Designing a minibinder against a bacterial surface-adhesin protein E-like domain

The target is a bacterial surface-adhesin protein E-like domain-containing protein, or possibly one domain of it: MRQVCITSIMCGFFLFCPKGYAADWVYFAKDNAGNYKFYDRTSISYLSQGTVTVLKKDVYSRQGIADYVAQRAKNNLSTFGYSELSHVVCKEELNCKTREYRVLACTMYDKSGSVLEKQSASNGHQAWEPAIPGSENDAFGKLICTLSPKKIKKKK

The starting binder has 89 residues: MSEEAKEVLEAILEAFAEYNPEIREEFEEFLEENKDFFGDGPEGIINLAMAFLFSDEFDELLADLGYSREEIDEIREYLADFVEELRKR

A model of the two together, with the target as the first chain:
């Protein structure tokens, strides 16, 4: 029974119940640890000088979770709650002219949707890193830097 | 849609239906709503199926069918591995 979508007559809620726009997260890769990688097509922002910002999501595999927990333990950091790690959302900046990138901020979430940690560059002062040819970062940069504004925001 | 894309789509639909016909049906709706962005080539179909498997709609569907969170995660990973292998054709 679908009273929730409120097929109820009230305001025609059923007509406005979104089916979800999961397509905002566009899958593009799986890494060697088995983590799945997405970008948010609606988050892409074209800045001056060939620079682009975008949200990227990594969904952790079991191996990816184990690797992250082991890394924290090795660095003498608390692992409390990280067995429930689900995904991370990072804001990345890409320089399409120089083929460099940098991560501006990340938020890690557990399986309940609660925040495990936040990391941000000190006021955006993060060093640019080269996208090494053949690397995942190189492939991602080529993908994002070749998208057109029209394709990204179809009729919006 | 190319013959290659049709073969990929059919393989995906078959694998989804093997678990539950409702997974196939929900994916067909998701595909129709989103195919314009992903395109209808073989790579587009694969990426669209991956987006579906990791969507809230997938999680909600399987929860409504009575699967536990752990079962949902296992089904997702199995189907995602299957879908990714189709890219190697």
């Amino acid at each position: 029974m679908r009273q929730v979508c409120i097929t109820s007559i009230m305001c025609g809620f059923f007509l406005f119940c979104p089916k979800g726009y999961a397509a905002d997260w566009v899958y593009f890769a799986k890494d060697n640890a088995g983590n799945y990688k997405f970008y948010d097509r609606t988050s892409i922002s074209y800045l001056s000088q060939g620079t682009v910002t975008v949200l990227k999501k990594d969904v952790y595999s079991r191996q990816g979770i184990a690797d992250y927990v082991a890394q924290r333990a090795k660095n003498n950091l608390s692992t409390f709650g990280y067995s429930e790690l689900s995904h991370v959302v990072c804001k990345e900046e890409l320089n399409c002219k120089t083929r460099e990138y940098r991560v501006l901020a990340c938020t890690m979430y557990d399986k309940s949707g609660s925040v495990l940690e936040k990391q941000s560059a000190s006021n955006g002062h993060q060093a640019w890193e080269p996208a090494i040819p053949g690397s995942e970062n190189d492939a991602f940069g080529k993908l994002i830097c070749t998208l057109s504004p029209k394709k990204i925001k179809k009729k919006k | 849609m190319s013959e290659e894309a049709k073969e990929v789509l059919e393989a995906i639909l078959e694998a989804f239906a093997e678990y539950n016909p409702e997974i196939r049906e929900e994916f067909e709706e998701f595909l129709e709503e989103n195919k314009d962005f992903f395109g209808d080539g073989p790579e587009g179909i694969i990426n669209l199926a991956m987006a579906f498997l990791f969507s809230d709609e997938f999680d909600e569907l399987l929860a409504d069918l009575g699967y536990s969170r752990e079962e949902i995660d296992e089904i997702r990973e199995y189907l995602a591995d299957f879908v990714e292998e189709l890219r190697k054709r």

Every structure here is computed, and every gain, loss or tie is likewise an estimate rather than a measurement.

The site lies on target strands that display Val26, Tyr27, Tyr36, Phe38 and Val59, along with the charged Lys30 and Arg41. The binder meets them with Phe37 and Phe38 in helix 2, Asn47, Met50 and Phe54 in helix 3, and Ala80, Asp81 and Glu84 in helix 5. Each candidate makes replacements in the current lead, initially this starting binder, and is compared with it.

What does Phe54Ala do in helix 3? Predicted affinity falls. The binder's phenylalanine rests against the target's Tyr36, Phe38 and Val59, and a methyl group probably cannot cover that hydrophobic patch. The candidate has no reliably modelled position on the target.

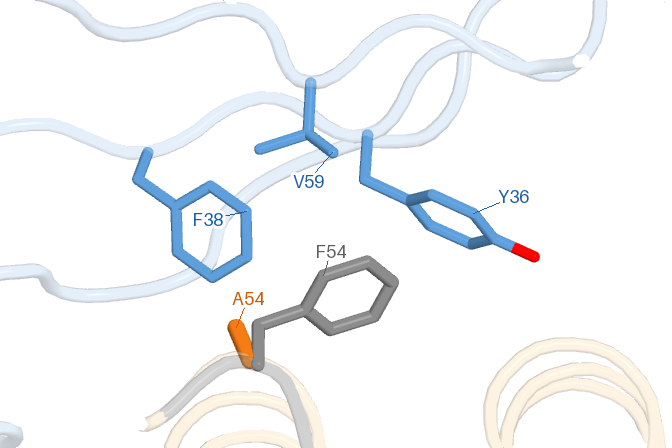
Phe54Ala is overlaid on the lead's pose, with the old side chain gray, the new one orange, and target Tyr36, Phe38 and Val59 blue. These views use one predicted model apiece and draw its polar contacts as dashes; the text goes by what most predictions agree on, which may be fewer bonds.

How do Glu74Ala and Glu77Asp fare in helix 5? The pair is inferior by the score. Glu74 has no steady partner on the target, and Glu77 only grazes target Tyr36. With the new arrangement uncertain, these contacts do not explain the loss.

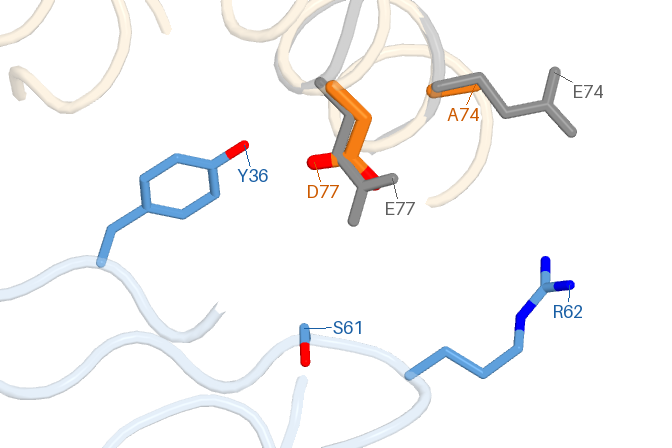
Glu74Ala and Glu77Asp appear with target Tyr36, Ser61 and Arg62.

Does Glu33Asn, in helix 2, make a difference? Predicted affinity is about the same, and the current lead stays. Glu33 makes no lasting target contact, which may make its charge dispensable, although the candidate cannot be placed with confidence.

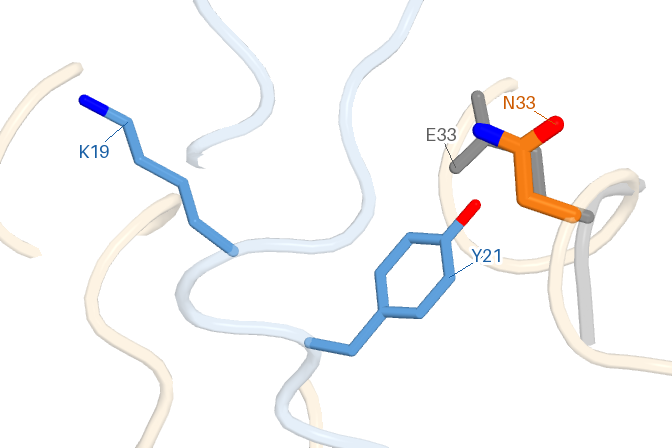
Glu33Asn is shown with target Lys19 and Tyr21.

What follows from Leu31Tyr in helix 2 with Arg69Lys in helix 5? Predicted affinity rises sharply, and both replacements are carried forward. Position 31 has no steady target contact before or after. Arg69 has none either, but Lys69 donates a hydrogen bond to the backbone of Lys111 in a target loop. That added anchor is a plausible cause, though neither replacement is tested alone.

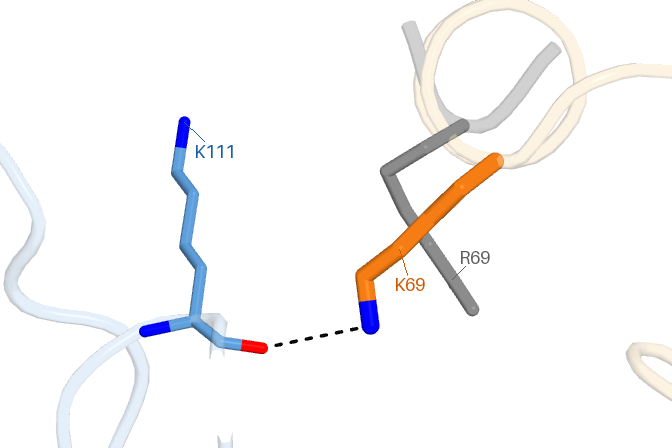
Arg69Lys is shown with target Lys111.

How does Phe54Tyr do together with Asp81Glu in helix 5? This candidate is superior by the score and becomes the current lead. Tyr54 keeps an aromatic ring against the target's Tyr36, Phe38 and Val59. Asp81's salt bridge to target Lys30 disappears, and the longer Glu81 merely brushes target Tyr36. The bridge thus seems dispensable, but the contacts do not reveal the source of the gain.

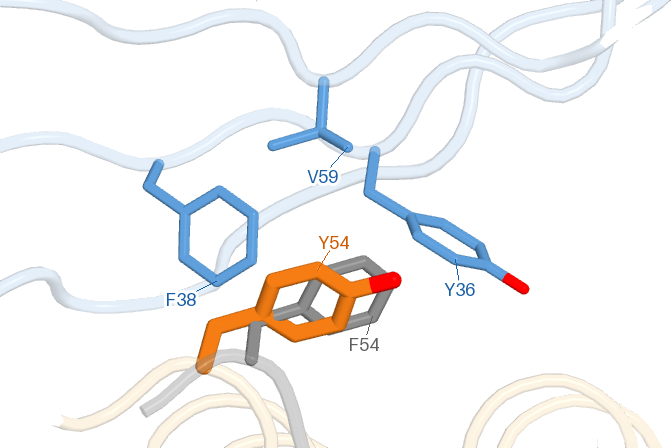
Phe54Tyr appears with target Tyr36, Phe38 and Val59.

What happens with Asn47Gly in helix 3? Predicted affinity is far lower. Asn47 lies against target Tyr27, whereas the glycine candidate finds no dependable pose. Glycine removes the side chain and tends to loosen helices, and either effect could matter.

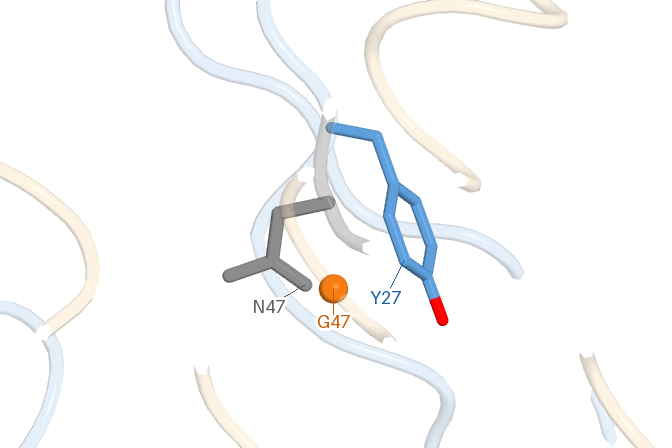
Asn47Gly is drawn with target Tyr27.

How does Tyr54Gln compare? It is predicted to diminish binding greatly. Glutamine is polar and flexible, probably a poor substitute for a flat ring against target Tyr36, Phe38 and Val59. Its own contacts remain unresolved.

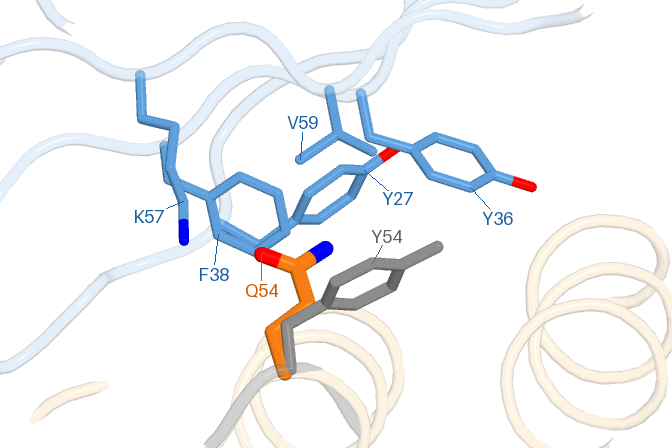
Tyr54Gln is laid onto the lead's pose near target Tyr36, Phe38 and Val59.

What is the effect of Glu84Asn in helix 5? Predicted affinity falls steeply. In the current lead, Glu84 hydrogen-bonds to target Tyr27 and rests against both that ring and target Lys30. No clear pose emerges for asparagine, which may be too short for the bond and lacks a negative charge to complement the lysine.

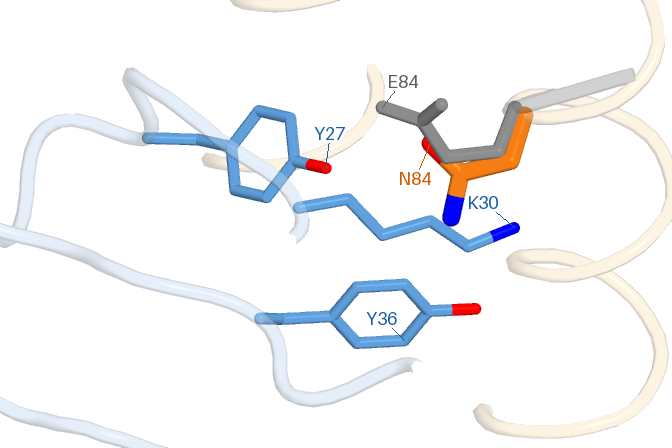
Glu84Asn is overlaid on the lead's pose with target Tyr27, Lys30 and Tyr36.

What about Ala51Met in helix 3 with Glu84Met? The pair is far inferior by the score, and its placement is uncertain. Ala51 lightly touches target Trp25, Tyr27 and Phe38, so methionine may crowd that space. At position 84, methionine offers length without the hydrogen-bonding carboxylate. Either change could be responsible.

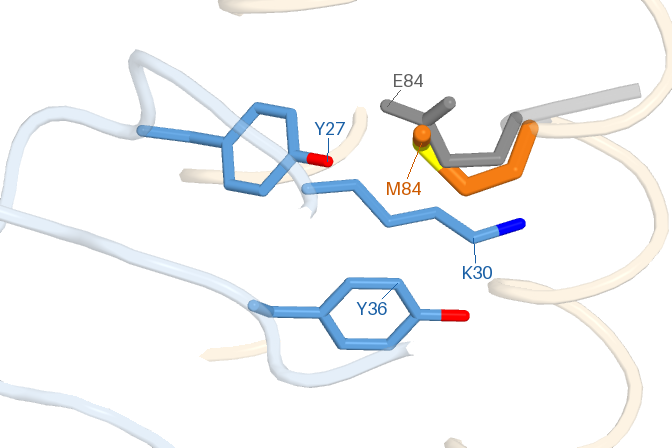
Glu84Met is set on the lead's pose beside target Tyr27, Lys30 and Tyr36.

Where do Phe37Asp in helix 2 and Tyr54Leu take the design? Predicted affinity is much lower. The lead's Phe37 nestles against target Val26, Arg41 and Lys151, while Tyr54 covers the patch around target Phe38. The candidate lacks both rings and has no trustworthy pose, so lost packing is a likely cause.

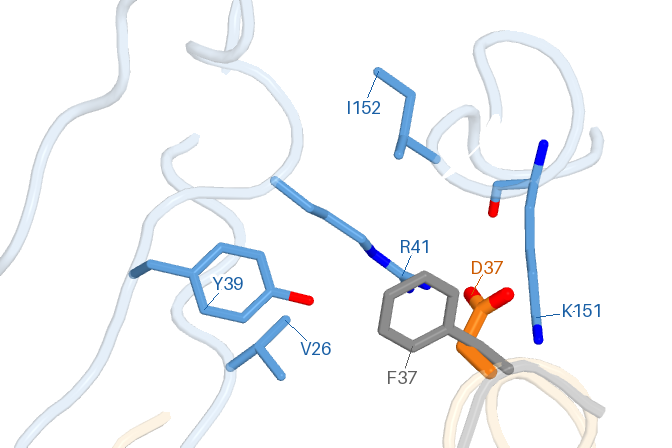
Phe37Asp is overlaid on the lead's pose near target Val26, Arg41 and Lys151.

What comes of Phe38Leu in helix 2 with Glu84Val? Together they are predicted to diminish binding severely. The binder's Phe38 leans on target Val26, which leucine may cover less well, and valine cannot reproduce Glu84's hydrogen bond to target Tyr27. The new contacts are unknown, and the two effects cannot be separated.

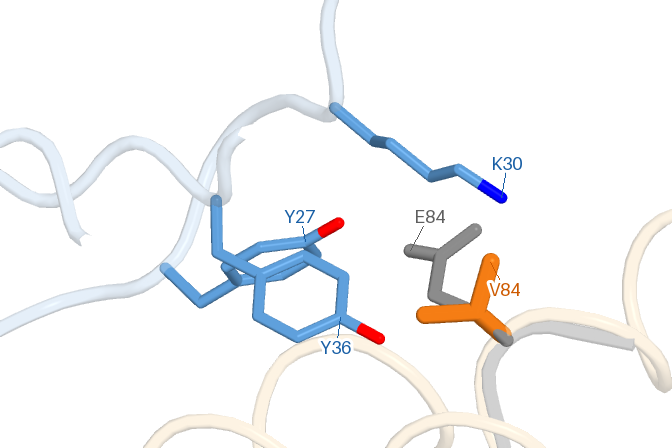
Glu84Val is placed on the lead's pose with target Tyr27, Lys30 and Tyr36.

How does Asn47Trp fare alongside Ala80Trp in helix 5? Predicted affinity falls a long way. Asn47 and Ala80 are compact residues lying against target Tyr27 and Tyr36, respectively. A bulky indole at either spot might hold the surfaces apart, though there is no reliable model to confirm a clash.

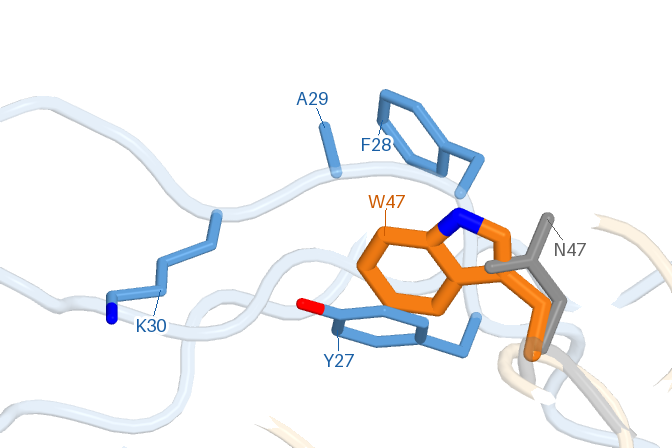
Asn47Trp is laid onto the lead's pose beside target Tyr27, Phe28, Ala29 and Lys30.

What do Phe37Ala and Ala51Arg produce? The candidate is greatly inferior by the score and has no well-defined pose. Alanine removes the ring that covers target Val26 and Arg41, while arginine brings a long, charged chain to a position facing target aromatics. Both lost packing and crowding are plausible.

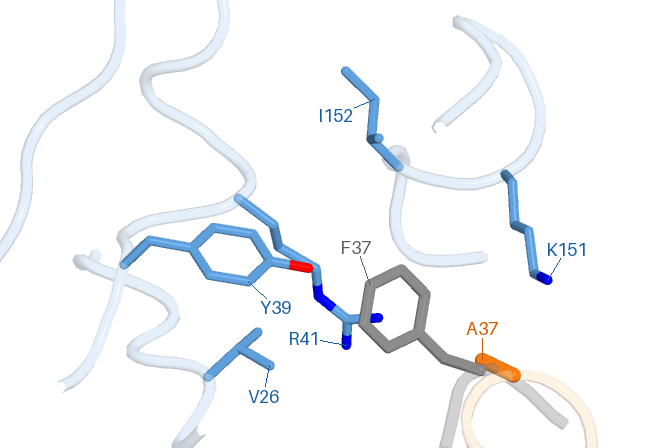
Phe37Ala is set on the lead's pose with target Val26, Arg41 and Lys151.

What if Phe37Lys is paired with Ala80Glu? Predicted affinity is far lower. Lys37 might be repelled by target Arg41 and Lys151, and Glu80 puts a charge where a methyl group meets target Tyr36. Both readings are tentative because the complex is not confidently modelled.

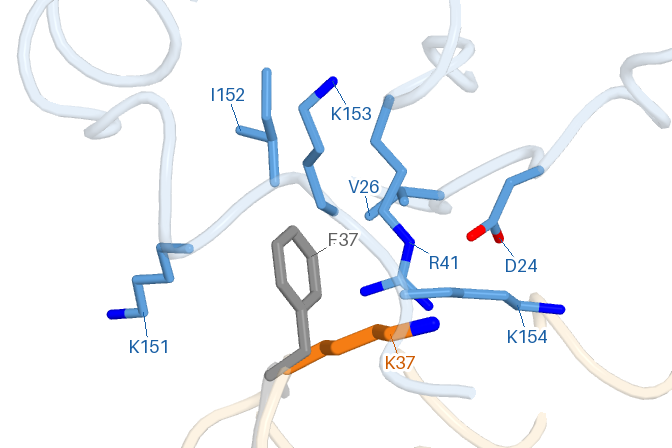
Phe37Lys is overlaid on the lead's pose beside target Val26, Arg41 and Lys151.

What does Ala80Lys do on its own? Predicted affinity falls sharply, and the binder's position becomes uncertain. This single replacement suggests that the close approach to target Tyr36 suits a small, uncharged residue, consistent with the pairs containing tryptophan or glutamate here.

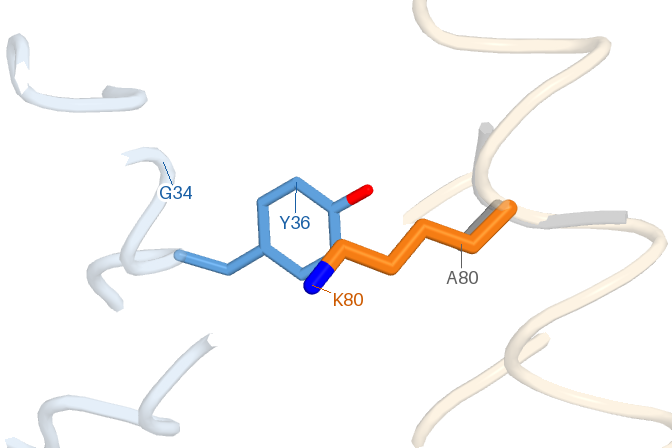
Ala80Lys is placed on the lead's pose with target Gly34 and Tyr36.

How does the design respond to Phe37Trp? It is far inferior by the score, with no dependable pose. Tryptophan is still aromatic, but its larger ring system may not fit where phenylalanine meets target Val26, Arg41 and Lys151. Shape seems to matter here as well as hydrophobicity.

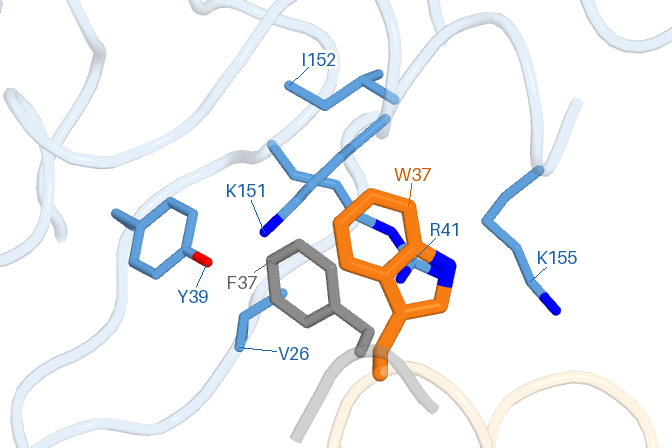
Phe37Trp appears with target Val26, Tyr39, Arg41 and Lys151.

What results from Phe38Val with Glu84Arg? The pair is predicted to diminish binding greatly. Valine probably reaches target Val26 less well than phenylalanine, and arginine reverses the charge beside target Tyr27 and Lys30. The new geometry is unresolved, and neither replacement can be singled out.

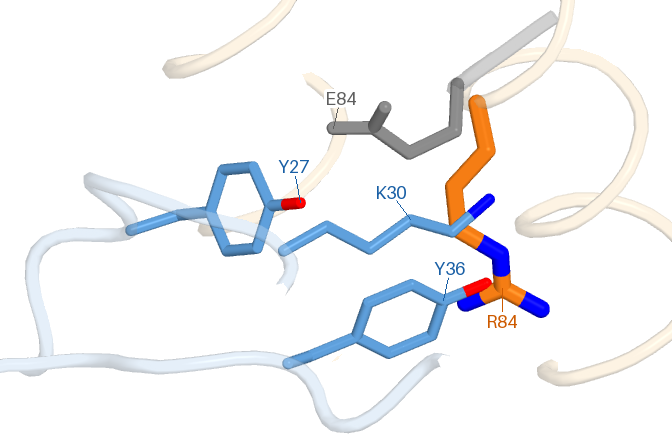
Glu84Arg is laid onto the lead's pose with target Tyr27, Lys30 and Tyr36.

What does Ala51Ser do in helix 3? Predicted affinity is much higher, and the candidate becomes the current lead. Where alanine only skims target Trp25, Tyr27 and Phe38, serine hydrogen-bonds to the backbone of Tyr27. The binder also shifts, and its Phe37 gains contact with target Leu147. Serine probably suits this spot because it adds a hydroxyl with little of the bulk of methionine or arginine.

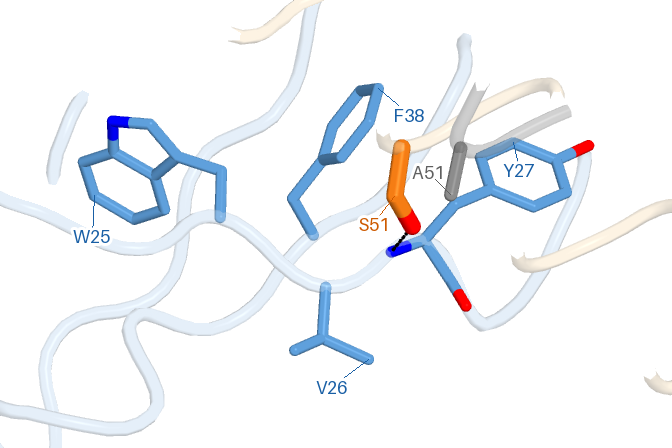
Ala51Ser is shown with target Trp25, Val26, Tyr27 and Phe38.

The best design overall carries Leu31Tyr, Ala51Ser, Phe54Tyr, Arg69Lys and Asp81Glu. Its interface is confidently modelled, and its predicted affinity is far higher than the starting binder's. Its sequence is: MSEEAKEVLEAILEAFAEYNPEIREEFEEFYEENKDFFGDGPEGIINLAMSFLYSDEFDELLADLGYSKEEIDEIREYLAEFVEELRKR

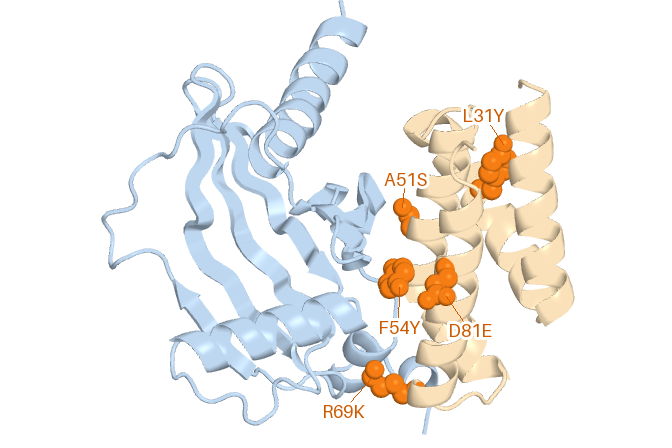
The whole final complex shows the target in pale blue, the binder in pale orange, and side chains that differ from the start as orange spheres.

Against this target, the predictions favor aromatic packing supported by well-placed hydrogen bonds. They favor phenylalanines at binder positions 37 and 38 over target Val26, although position 38 is changed only in pairs, and a tyrosine or phenylalanine at 54 over target Tyr36, Phe38 and Val59. The compact Asn47 and Ala80 suit the two target tyrosines, Tyr27 and Tyr36, which also meet the binder's untested Met50.

Among polar residues, the predictions favor serine at 51 and glutamate at 84, both bonded to target Tyr27. Further modelled hydrogen bonds join binder Lys69 to the backbone of target Lys111 and binder Asn34 to target Arg41, though their separate worth is unknown. The results argue against removing the ring at 54, enlarging it at 37, using glycine at 47 or giving up the carboxylate at 84. Long or charged side chains are also disfavored at 80 and, on the evidence of paired replacements, probably at 51.